The target is the outer membrane protein OmpK of Gammaproteobacteria: QKVGLGSDINVPWFGKVGLNLYGTYDSNKKDWNGFQISTNWFKPFYFFENGSFISYQGYIDYQFGMEDEYSQASNGGAMFNGIYWHSDRFAVGYGLKGYKDIYGIKDTNSFKSTGFGHYLAVTYKF

The starting binder is an antibody Fv, its heavy (HC) and light (LC) chains each numbered sequentially: VH: QVQLVQSGAEVKKPGASVKVSCKASGYTFTDYSMHWVRQAPGQGLEWVGWIEYLLNLPFYAQKFRGRVTMTRDTSISTAYMELSRLRSDDTAVYYCARGRGSGYAFTFAYWGRGTLVTVSS VL: QAVLTQPPSVSGAPGQRVTISCTGSSSNIGADPNVHWYQQLPGTAPKLLIYGNNKRPSGVPDRFSGSKSGTSASLAITGLQAEDEADYYCQSLDLSISEVVFGGGTQLTVL

Here is the predicted structure of the unmutated complex.
Amino acid sequence: QKVGLGSDINVPWFGKVGLNLYGTYDSNKKDWNGFQISTNWFKPFYFFENGSFISYQGYIDYQFGMEDEYSQASNGGAMFNGIYWHSDRFAVGYGLKGYKDIYGIKDTNSFKSTGFGHYLAVTYKF
Amino acid sequence: QVQLVQSGAEVKKPGASVKVSCKASGYTFTDYSMHWVRQAPGQGLEWVGWIEYLLNLPFYAQKFRGRVTMTRDTSISTAYMELSRLRSDDTAVYYCARGRGSGYAFTFAYWGRGTLVTVSS
Amino acid sequence: QAVLTQPPSVSGAPGQRVTISCTGSSSNIGADPNVHWYQQLPGTAPKLLIYGNNKRPSGVPDRFSGSKSGTSASLAITGLQAEDEADYYCQSLDLSISEVVFGGGTQLTVL
């Protein structure tokens, strides 16, 4: 069961950054099985005369306090950083995603819990 | 046809909270951001904040931080603005507004009719 | 207090031309390539009048026009009519604080 709190932080010269804290409660064990701090942002930083704009957006998540029963690591994290162009019908973006020991799991032959990737996204609105 | 239908007028005492709703129709709700703008009686327009469409993240004008929460329920195409610890100077008409397009997100082509919130002892 | 400066009131006789100024700064009008204008008739929600400095939405007469230069913008109304009596607001995005900012409003009276 996941429980969370959140707020915005105004970072000088940058803008607003969301901040959230989550906990996972195992009702069978009556104890907490991990916590996550999440940050996220959406910063428009350039505008064109036709009304389209470019944003910088993404998230950073940090996970900690994960229990040894199902975890090979007590902490881990993930991040995404993307640049998006927004128009009336399209959002086109390119981003970088990284993660380390996500969900308290180390790399195996069948599951990569640590990695880095490039993402290209195209969203069309009908 | 885009329509934004807001909840009815509210009378509140100082220190209370108010939650205003804005039900959208005539477009794909999740494709567009929603803004909130208020206007005190006899005064100008004041931007309160927005919830952006792509990550569903709320962002608030500095003046309202700590007192305002903006949310959406996408299953019923409804946006909400909640303002807490109300003061008499929060008496205003509160509008929801949508951009002309997702690119023209800050060009308010569509407005609700407004919700009057009166804060008095 | 409004971030963008507009005259509090302007007036004109039917058929005349009036202008409404909107003065901002390098962080808003000077940085945002697009200024928008809204008309608000008494007792109604604002209505988009001009967008992208000088573009008219469908249904807005061509006697309304806008321009932008540097950190200022201007709305012009020619052939003034009684129904133009309303409040007018300019709007920009302020990139330094990531907020939408409005002018204080201009009350147009048709004599």
């Amino acid at each position: 069961q996941k429980v969370g709190l959140g707020s915005d932080i105004n970072v000088p010269w940058f803008g607003k950054v969301g901040l959230n804290l989550y906990g996972t409660y195992d009702s069978n064990k009556k104890d907490w099985n991990g916590f996550q701090i999440s940050t996220n942002w959406f910063k428009p930083f350039y505008f064109f005369e036709n009304g389209s704009f470019i944003s910088y957006q993404g998230y950073i998540d940090y996970q900690f306090g994960m229990e040894d029963e199902y975890s090979q690591a007590s902490n881990g994290g993930a991040m995404f950083n993307g640049i998006y162009w927004h128009s009336d019908r399209f959002a086109v973006g390119y981003g970088l995603k990284g993660y380390k020991d996500i969900y308290g799991i180390k790399d195996t032959n069948s599951f990569k819990s640590t990695g880095f990737g490039h993402y290209l996204a195209v969203t069309y609105k009908f | 046809q885009v329509q934004l239908v807001q909840s009815g007028a509210e009378v509140k005492k100082p220190g209370a909270s108010v939650k205003v709703s804005c039900k959208a129709s005539g477009y794909t709700f999740t494709d567009y951001s929603m803004h909130w703008v208020r206007q005190a009686p006899g005064q100008g327009l004041e931007w309160v904040g927005w919830i952006e469409y792509l990550l569903n993240l709320p962002f608030y004008a500095q003046k309202f931080r700590g007192r305002v929460t903006m949310t959406r329920d996408t299953s019923i195409s409804t946006a909400y603005m909640e303002l807490s610890r109300l003061r008499s100077d929060d008496t205003a008409v509160y509008y929801c507004a949508r951009g002309r397009g997702s690119g023209y997100a800050f060009t308010f082509a569509y407005w609700g009719r407004g919700t009057l919130v009166t804060v008095s002892s | 207090q409004a971030v963008l400066t507009q005259p509090p009131s302007v007036s004109g006789a039917p058929g005349q031309r009036v202008t409404i100024s909107c003065t901002g700064s390098s962080s808003n009008i000077g940085a945002d390539p697009n200024v928008h204008w809204y008309q608000q008739l008494p007792g109604t929600a604002p209505k988009l009048l001009i967008y992208g400095n000088n573009k008219r939405p469908s249904g807005v007469p061509d006697r309304f026009s806008g321009s932008k230069s540097g950190t200022s913008a201007s709305l012009a109304i020619t052939g003034l009519q009684a129904e133009d009596e309303a409040d007018y607001y300019c709007q920009s995005l302020d990139l330094s604080i990531s907020e939408v900012v409005f002018g204080g409003g201009t009350q147009l009276t048709v004599l």

All structures and binding outcomes here are computed predictions, with no measurements behind them.

## Trial 1: HC position 102

The edit is S to A at position 102, in HC CDR3. The parent, meaning the best design so far, is the starting Fv. It has no reliable placement on OmpK, so the serine's partners are unknown.

Predicted target engagement is comparable to the parent's. Removing the hydroxyl leaves the placement unresolved, and the edit is not kept.

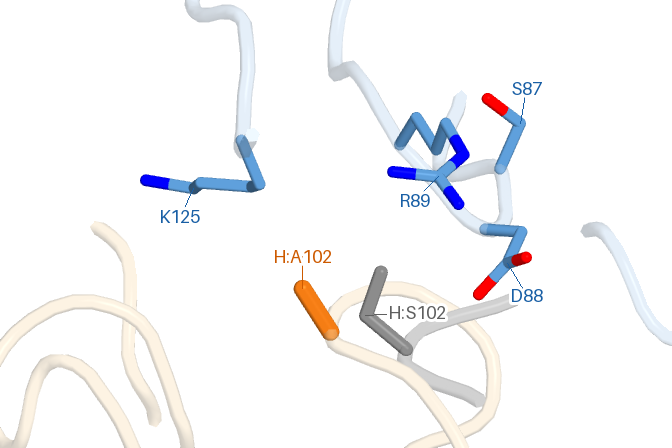
HC S to A at position 102 with target S87, D88, R89 and K125, showing the old side chain in gray, the new in orange and target residues in blue. In every panel, a dashed line is a polar contact in that particular model; the discussion ignores those that don't recur across predictions.

## Trial 2: LC position 95

The edit is L to F at position 95, in LC CDR3, where the leucine has no assignable contacts.

In this variant, predicted recognition of the target is poorer than in the parent. A rigid ring may fit less easily than leucine, but no dependable structure shows this. Leucine stays.

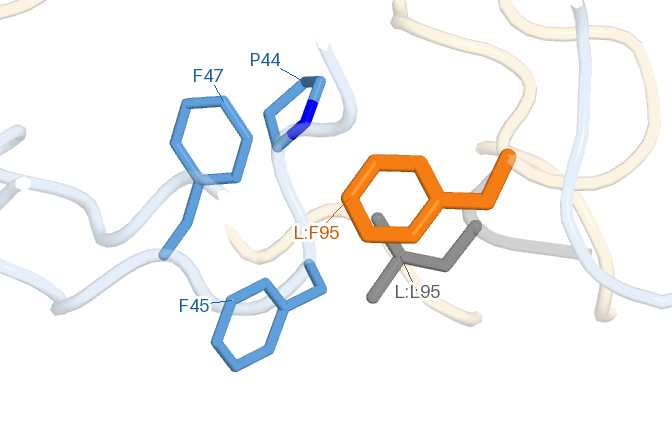
LC L to F at position 95, with target P44, F45 and F47.

## Trial 3: HC position 55

In HC CDR2, L to Q at position 55 puts a polar amide in place of a leucine whose partners are uncertain.

The variant is predicted to be about as effective a binder as the parent. Its placement also remains unsettled, and leucine is retained.

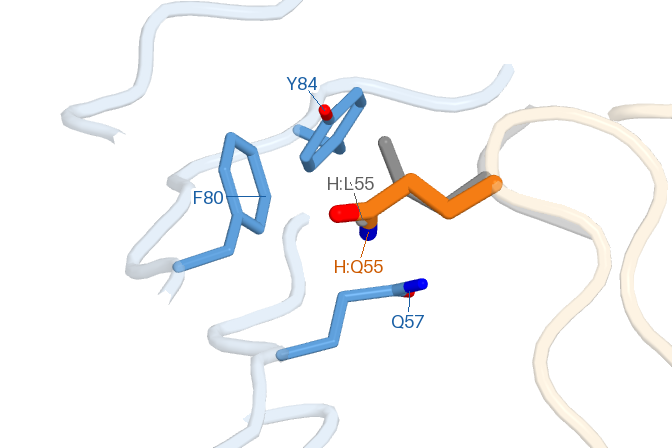
HC L to Q at position 55, with the parent overlaid on the variant's pose near target Q57, F80 and Y84.

## Trial 4: HC position 52

The edit E to M at position 52 removes a negative charge from HC CDR2. What the glutamate touches is not established.

Binding is expected to deteriorate. Methionine may lack a polar interaction that the carboxylate can offer, although neither complex is defined well enough to tell. Glutamate stays.

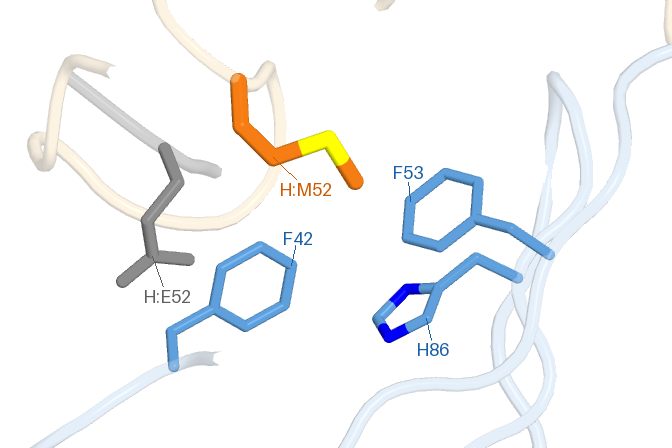
HC E to M at position 52, with target F42, F53 and H86.

## Trial 5: HC position 103

The edit G to Y at position 103 adds an aromatic side chain to HC CDR3, at a glycine with undetermined contacts.

The modelled interface binds worse and still has no trustworthy geometry. The loop may need glycine's small size or backbone freedom, and glycine is kept.

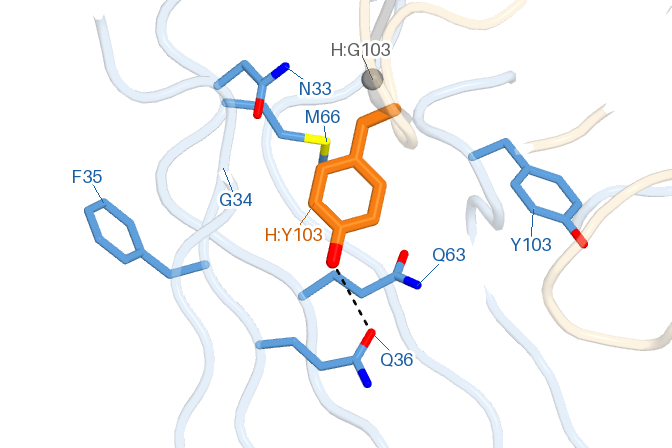
HC G to Y at position 103, with the parent overlaid on the variant's pose near target residues including F35, Q36, Q63 and M66.

## Trial 6: HC position 101

The edit G to D at position 101 adds a carboxylate to HC CDR3. This glycine likewise has no known partners.

Predicted binding is up. The Fv now takes a defined position, with HC D101 against target D88. Since both residues are acidic, charge attraction cannot explain the gain. More plausibly, replacing glycine restricts the loop to a shape that suits the target. This variant becomes the parent.

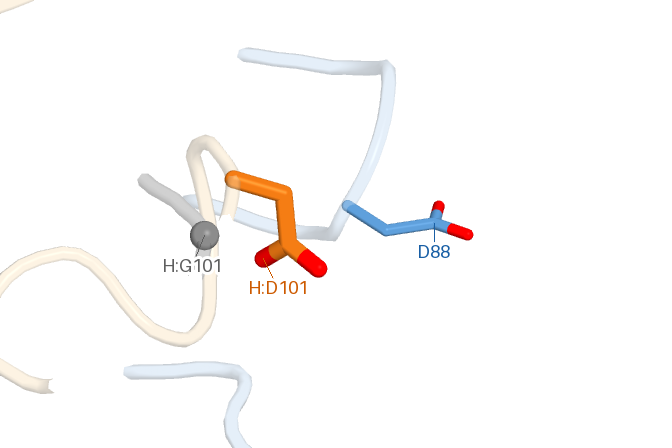
HC G to D at position 101, with target D88.

## Trial 7: HC position 50

The edit is W to Y at position 50, in HC CDR2. The tryptophan rests against target F42.

Predicted engagement is reduced relative to the parent, and the defined placement is lost. Tyrosine's smaller ring probably cannot replace the broad indole surface against target F42. Tryptophan stays.

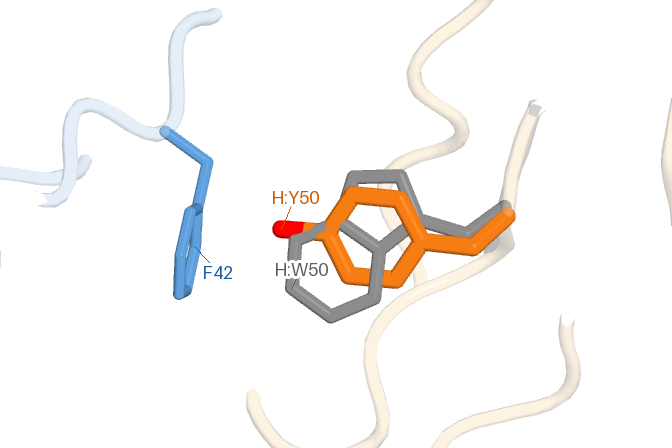
HC W to Y at position 50, with the variant overlaid on the parent's pose beside target F42.

## Trial 8: HC CDR3 and LC CDR1

The HC edits are S to P at position 102 and Y to R at position 104. The LC edits are P to V at position 33 and N to S at position 34. In the parent, HC S102 hydrogen-bonds to target K125 and, backbone to backbone, to D88. HC Y104 bonds to the backbone of target E49 and N50 and lies against N50 and G51. LC P33 covers target F47 through E49, while LC N34 bonds to the target's F48 backbone and touches E49.

Predicted recognition is far poorer than in the parent, with no reliable complex. Proline may distort HC CDR3, and the other edits may loosen the hold on target F47 through G51, but their effects cannot be separated. None is kept.

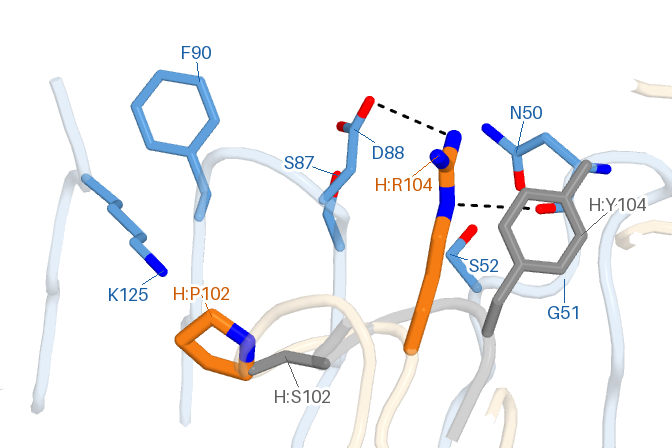
HC S to P at position 102 and Y to R at position 104, with target residues including N50, G51, D88 and K125.

## Trial 9: HC position 102

The edit is S to G at position 102, removing the HC serine that bonds to target D88 and K125.

The variant is predicted to bind about as well as the parent. Glycine only grazes target D88, and HC D31 and Y53 also lose their bonds to target K125. Meanwhile, HC Y32 bonds to the backbone of target F126, HC L54 reaches target A91, and HC L55 trades target G58 for F80. These gains may offset the losses. The parent is unchanged.

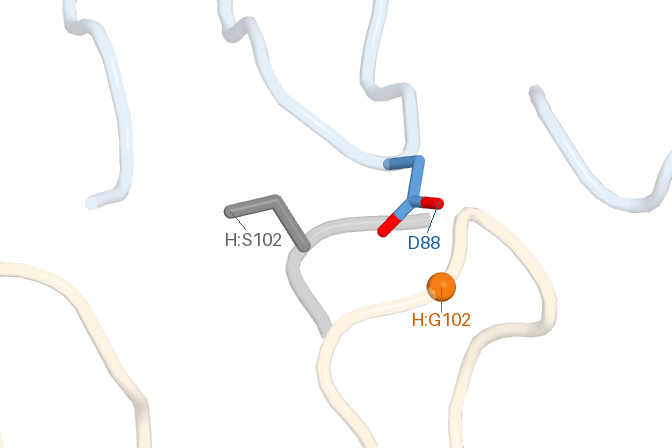
HC S to G at position 102, with the parent overlaid on the variant's pose beside target D88.

## Trial 10: LC position 98

The edit is S to T at position 98, in LC CDR3. The serine makes only glancing contact with target K43 and P44.

Binding is expected to improve. Threonine settles against target P44 and LC I97 meets target N10, although HC F106 loses contact with target P44, F47 and F53. The added methyl group probably gives the proline ring a better nonpolar partner. The edit is carried forward.

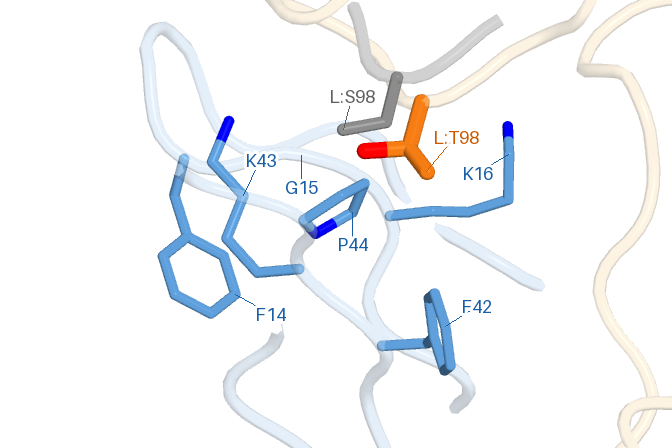
LC S to T at position 98, with target F14 through K16 and F42 through P44.

## Trial 11: HC CDR2 and both CDR3 loops

The HC edits are L to I at position 54 and S to F at position 102. The LC edits are S to M at position 96 and T to V at position 98. Beforehand, HC L54 touches target Y84, and HC S102 bonds to target D88 and K125. LC S96 skims target V11 and W13 through G15, and LC T98 sits against target P44.

The modelled interface binds better. HC I54 contacts target Q57 as well as Y84, and HC F102 lies against target R89, F90 and T123. LC M96 meets target P12 and W13, with a hydrogen bond between its backbone and that of W13, while LC V98 spans target G15 and P44. LC S27 and A31 also close on target W13. Broader nonpolar contact seems to outweigh the lost bonds to target K125, though no single edit can take the credit. All four pass into the parent.

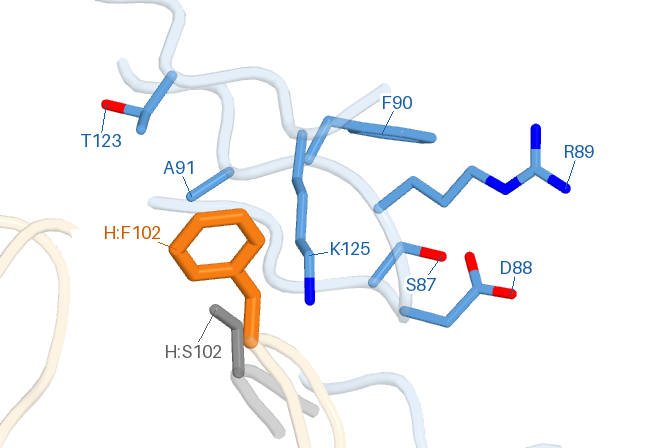
HC S to F at position 102, with target S87 through A91, T123 and K125.

## Trial 12: HC positions 53 and 102, LC positions 95 and 96

The HC edits are Y to W at position 53 and F to H at position 102. The LC edits are L to I at position 95 and M to H at position 96. In the parent, HC Y53, in CDR2, brushes target A91, and HC F102 contacts target R89, F90 and T123. LC L95 touches target F47, and LC M96 engages target P12 and W13.

Predicted binding is essentially flat. HC W53 rests on target A91, while HC H102 keeps only target F90. LC I95 retains target F47 and bonds through its backbone to K43. LC H96 stays against target W13 but moves its backbone bond to G15. Elsewhere, HC F59 gains target N40, whereas HC E52 loses its bond to target Q57 and LC S27 and A31 leave target W13. Gains and losses appear to cancel, and the edits are not kept.

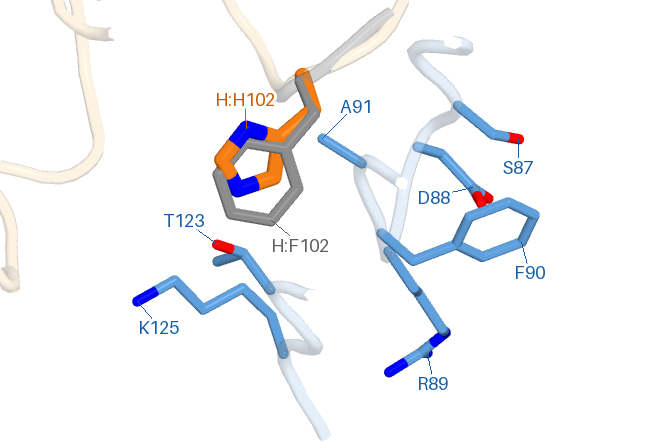
HC F to H at position 102, with target S87 through A91, T123 and K125.

## Trial 13: LC position 96

The edit is M to N at position 96. This LC methionine touches target P12 and W13 and bonds to the W13 backbone.

Predicted engagement is comparable to the parent's. Asparagine preserves the packing and backbone bond with target W13 and adds further hydrogen bonding to it. It gives up target P12, however, and LC A31 loses target W13. Polar contact apparently substitutes for nonpolar contact without net benefit. Methionine stays.

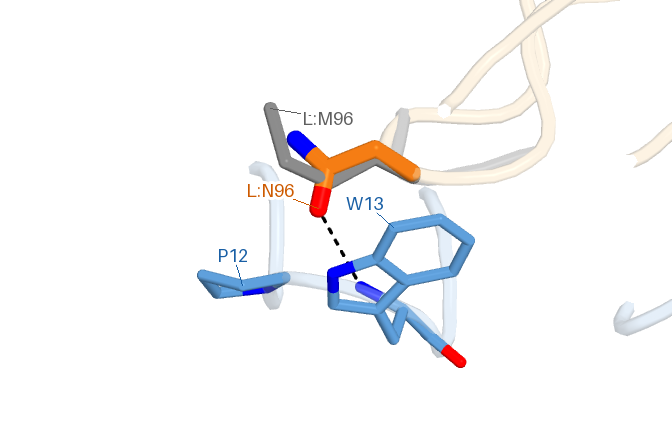
LC M to N at position 96, with target P12 and W13.

## Trial 14: HC position 50, LC positions 33, 93 and 96

The HC edit is W to V at position 50. The LC edits are P to V at position 33, L to I at position 93 and M to F at position 96. In the parent, HC W50 contacts target F42, and LC P33 contacts target F47 and E49. In LC CDR3, L93 also meets target F47, and M96 lies against target P12 and W13.

Predicted recognition is far poorer than in the parent, and the new contacts cannot be assigned. Losing the tryptophan is a plausible contributor, since tyrosine alone there is also unfavorable, but the other edits may share the cost. None is kept.

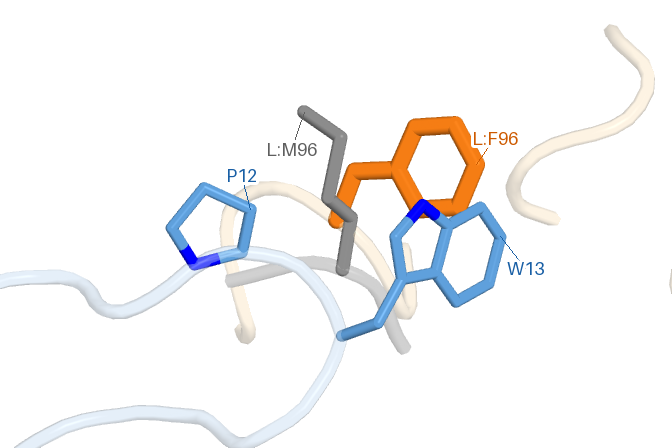
LC M to F at position 96, with the variant overlaid on the parent's pose beside target P12 and W13.

## The resulting design

The best design overall comes from trial 11 and differs from the start by HC I54, D101 and F102 and LC M96 and V98. It is predicted to bind far better than the start, with moderate confidence in the modelled interface.

Its sequence is: VH: QVQLVQSGAEVKKPGASVKVSCKASGYTFTDYSMHWVRQAPGQGLEWVGWIEYILNLPFYAQKFRGRVTMTRDTSISTAYMELSRLRSDDTAVYYCARGRDFGYAFTFAYWGRGTLVTVSS VL: QAVLTQPPSVSGAPGQRVTISCTGSSSNIGADPNVHWYQQLPGTAPKLLIYGNNKRPSGVPDRFSGSKSGTSASLAITGLQAEDEADYYCQSLDLMIVEVVFGGGTQLTVL

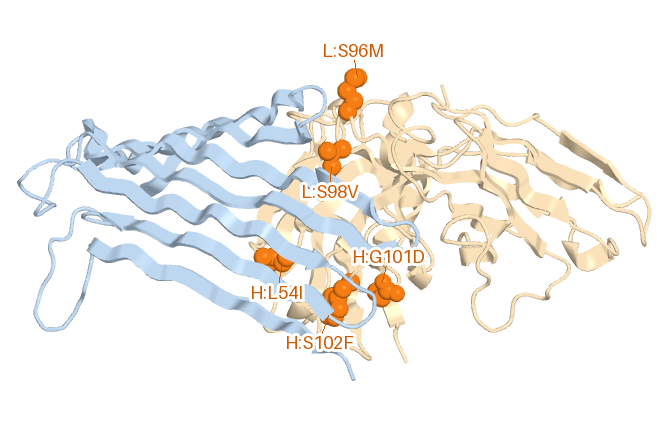
The final complex, with OmpK in pale blue, the binder in pale orange and side chains that differ from the start as orange spheres.

## What OmpK asks of a binder

The predictions favor nonpolar cover for the target's aromatic residues. HC W50 and F59 meet target F42, and aliphatic HC I54 and L55 meet target Y84 and F80, respectively. LC P33, L93 and L95 join HC F106 around target F47. A small branched side chain at LC position 98 suits target P44.

Polar contacts accompany this packing. HC E52 bonds to target Q57, LC E99 forms a salt bridge with target K16, and HC Y104 and LC N34 hold the target backbone from F48 to G51. Beside target S87 and D88, the predictions favor aspartate over glycine at HC position 101, but glycine over tyrosine at HC position 103. HC position 102 and LC position 96 are more permissive, accepting both polar and nonpolar residues.

The predictions disfavor a smaller residue at HC position 50 and, at least in the starting Fv, methionine at HC position 52 or phenylalanine at LC position 95. The largest predicted losses come from combined edits that replace LC P33 along with other partners of target F47 through G51, so that group is best left intact.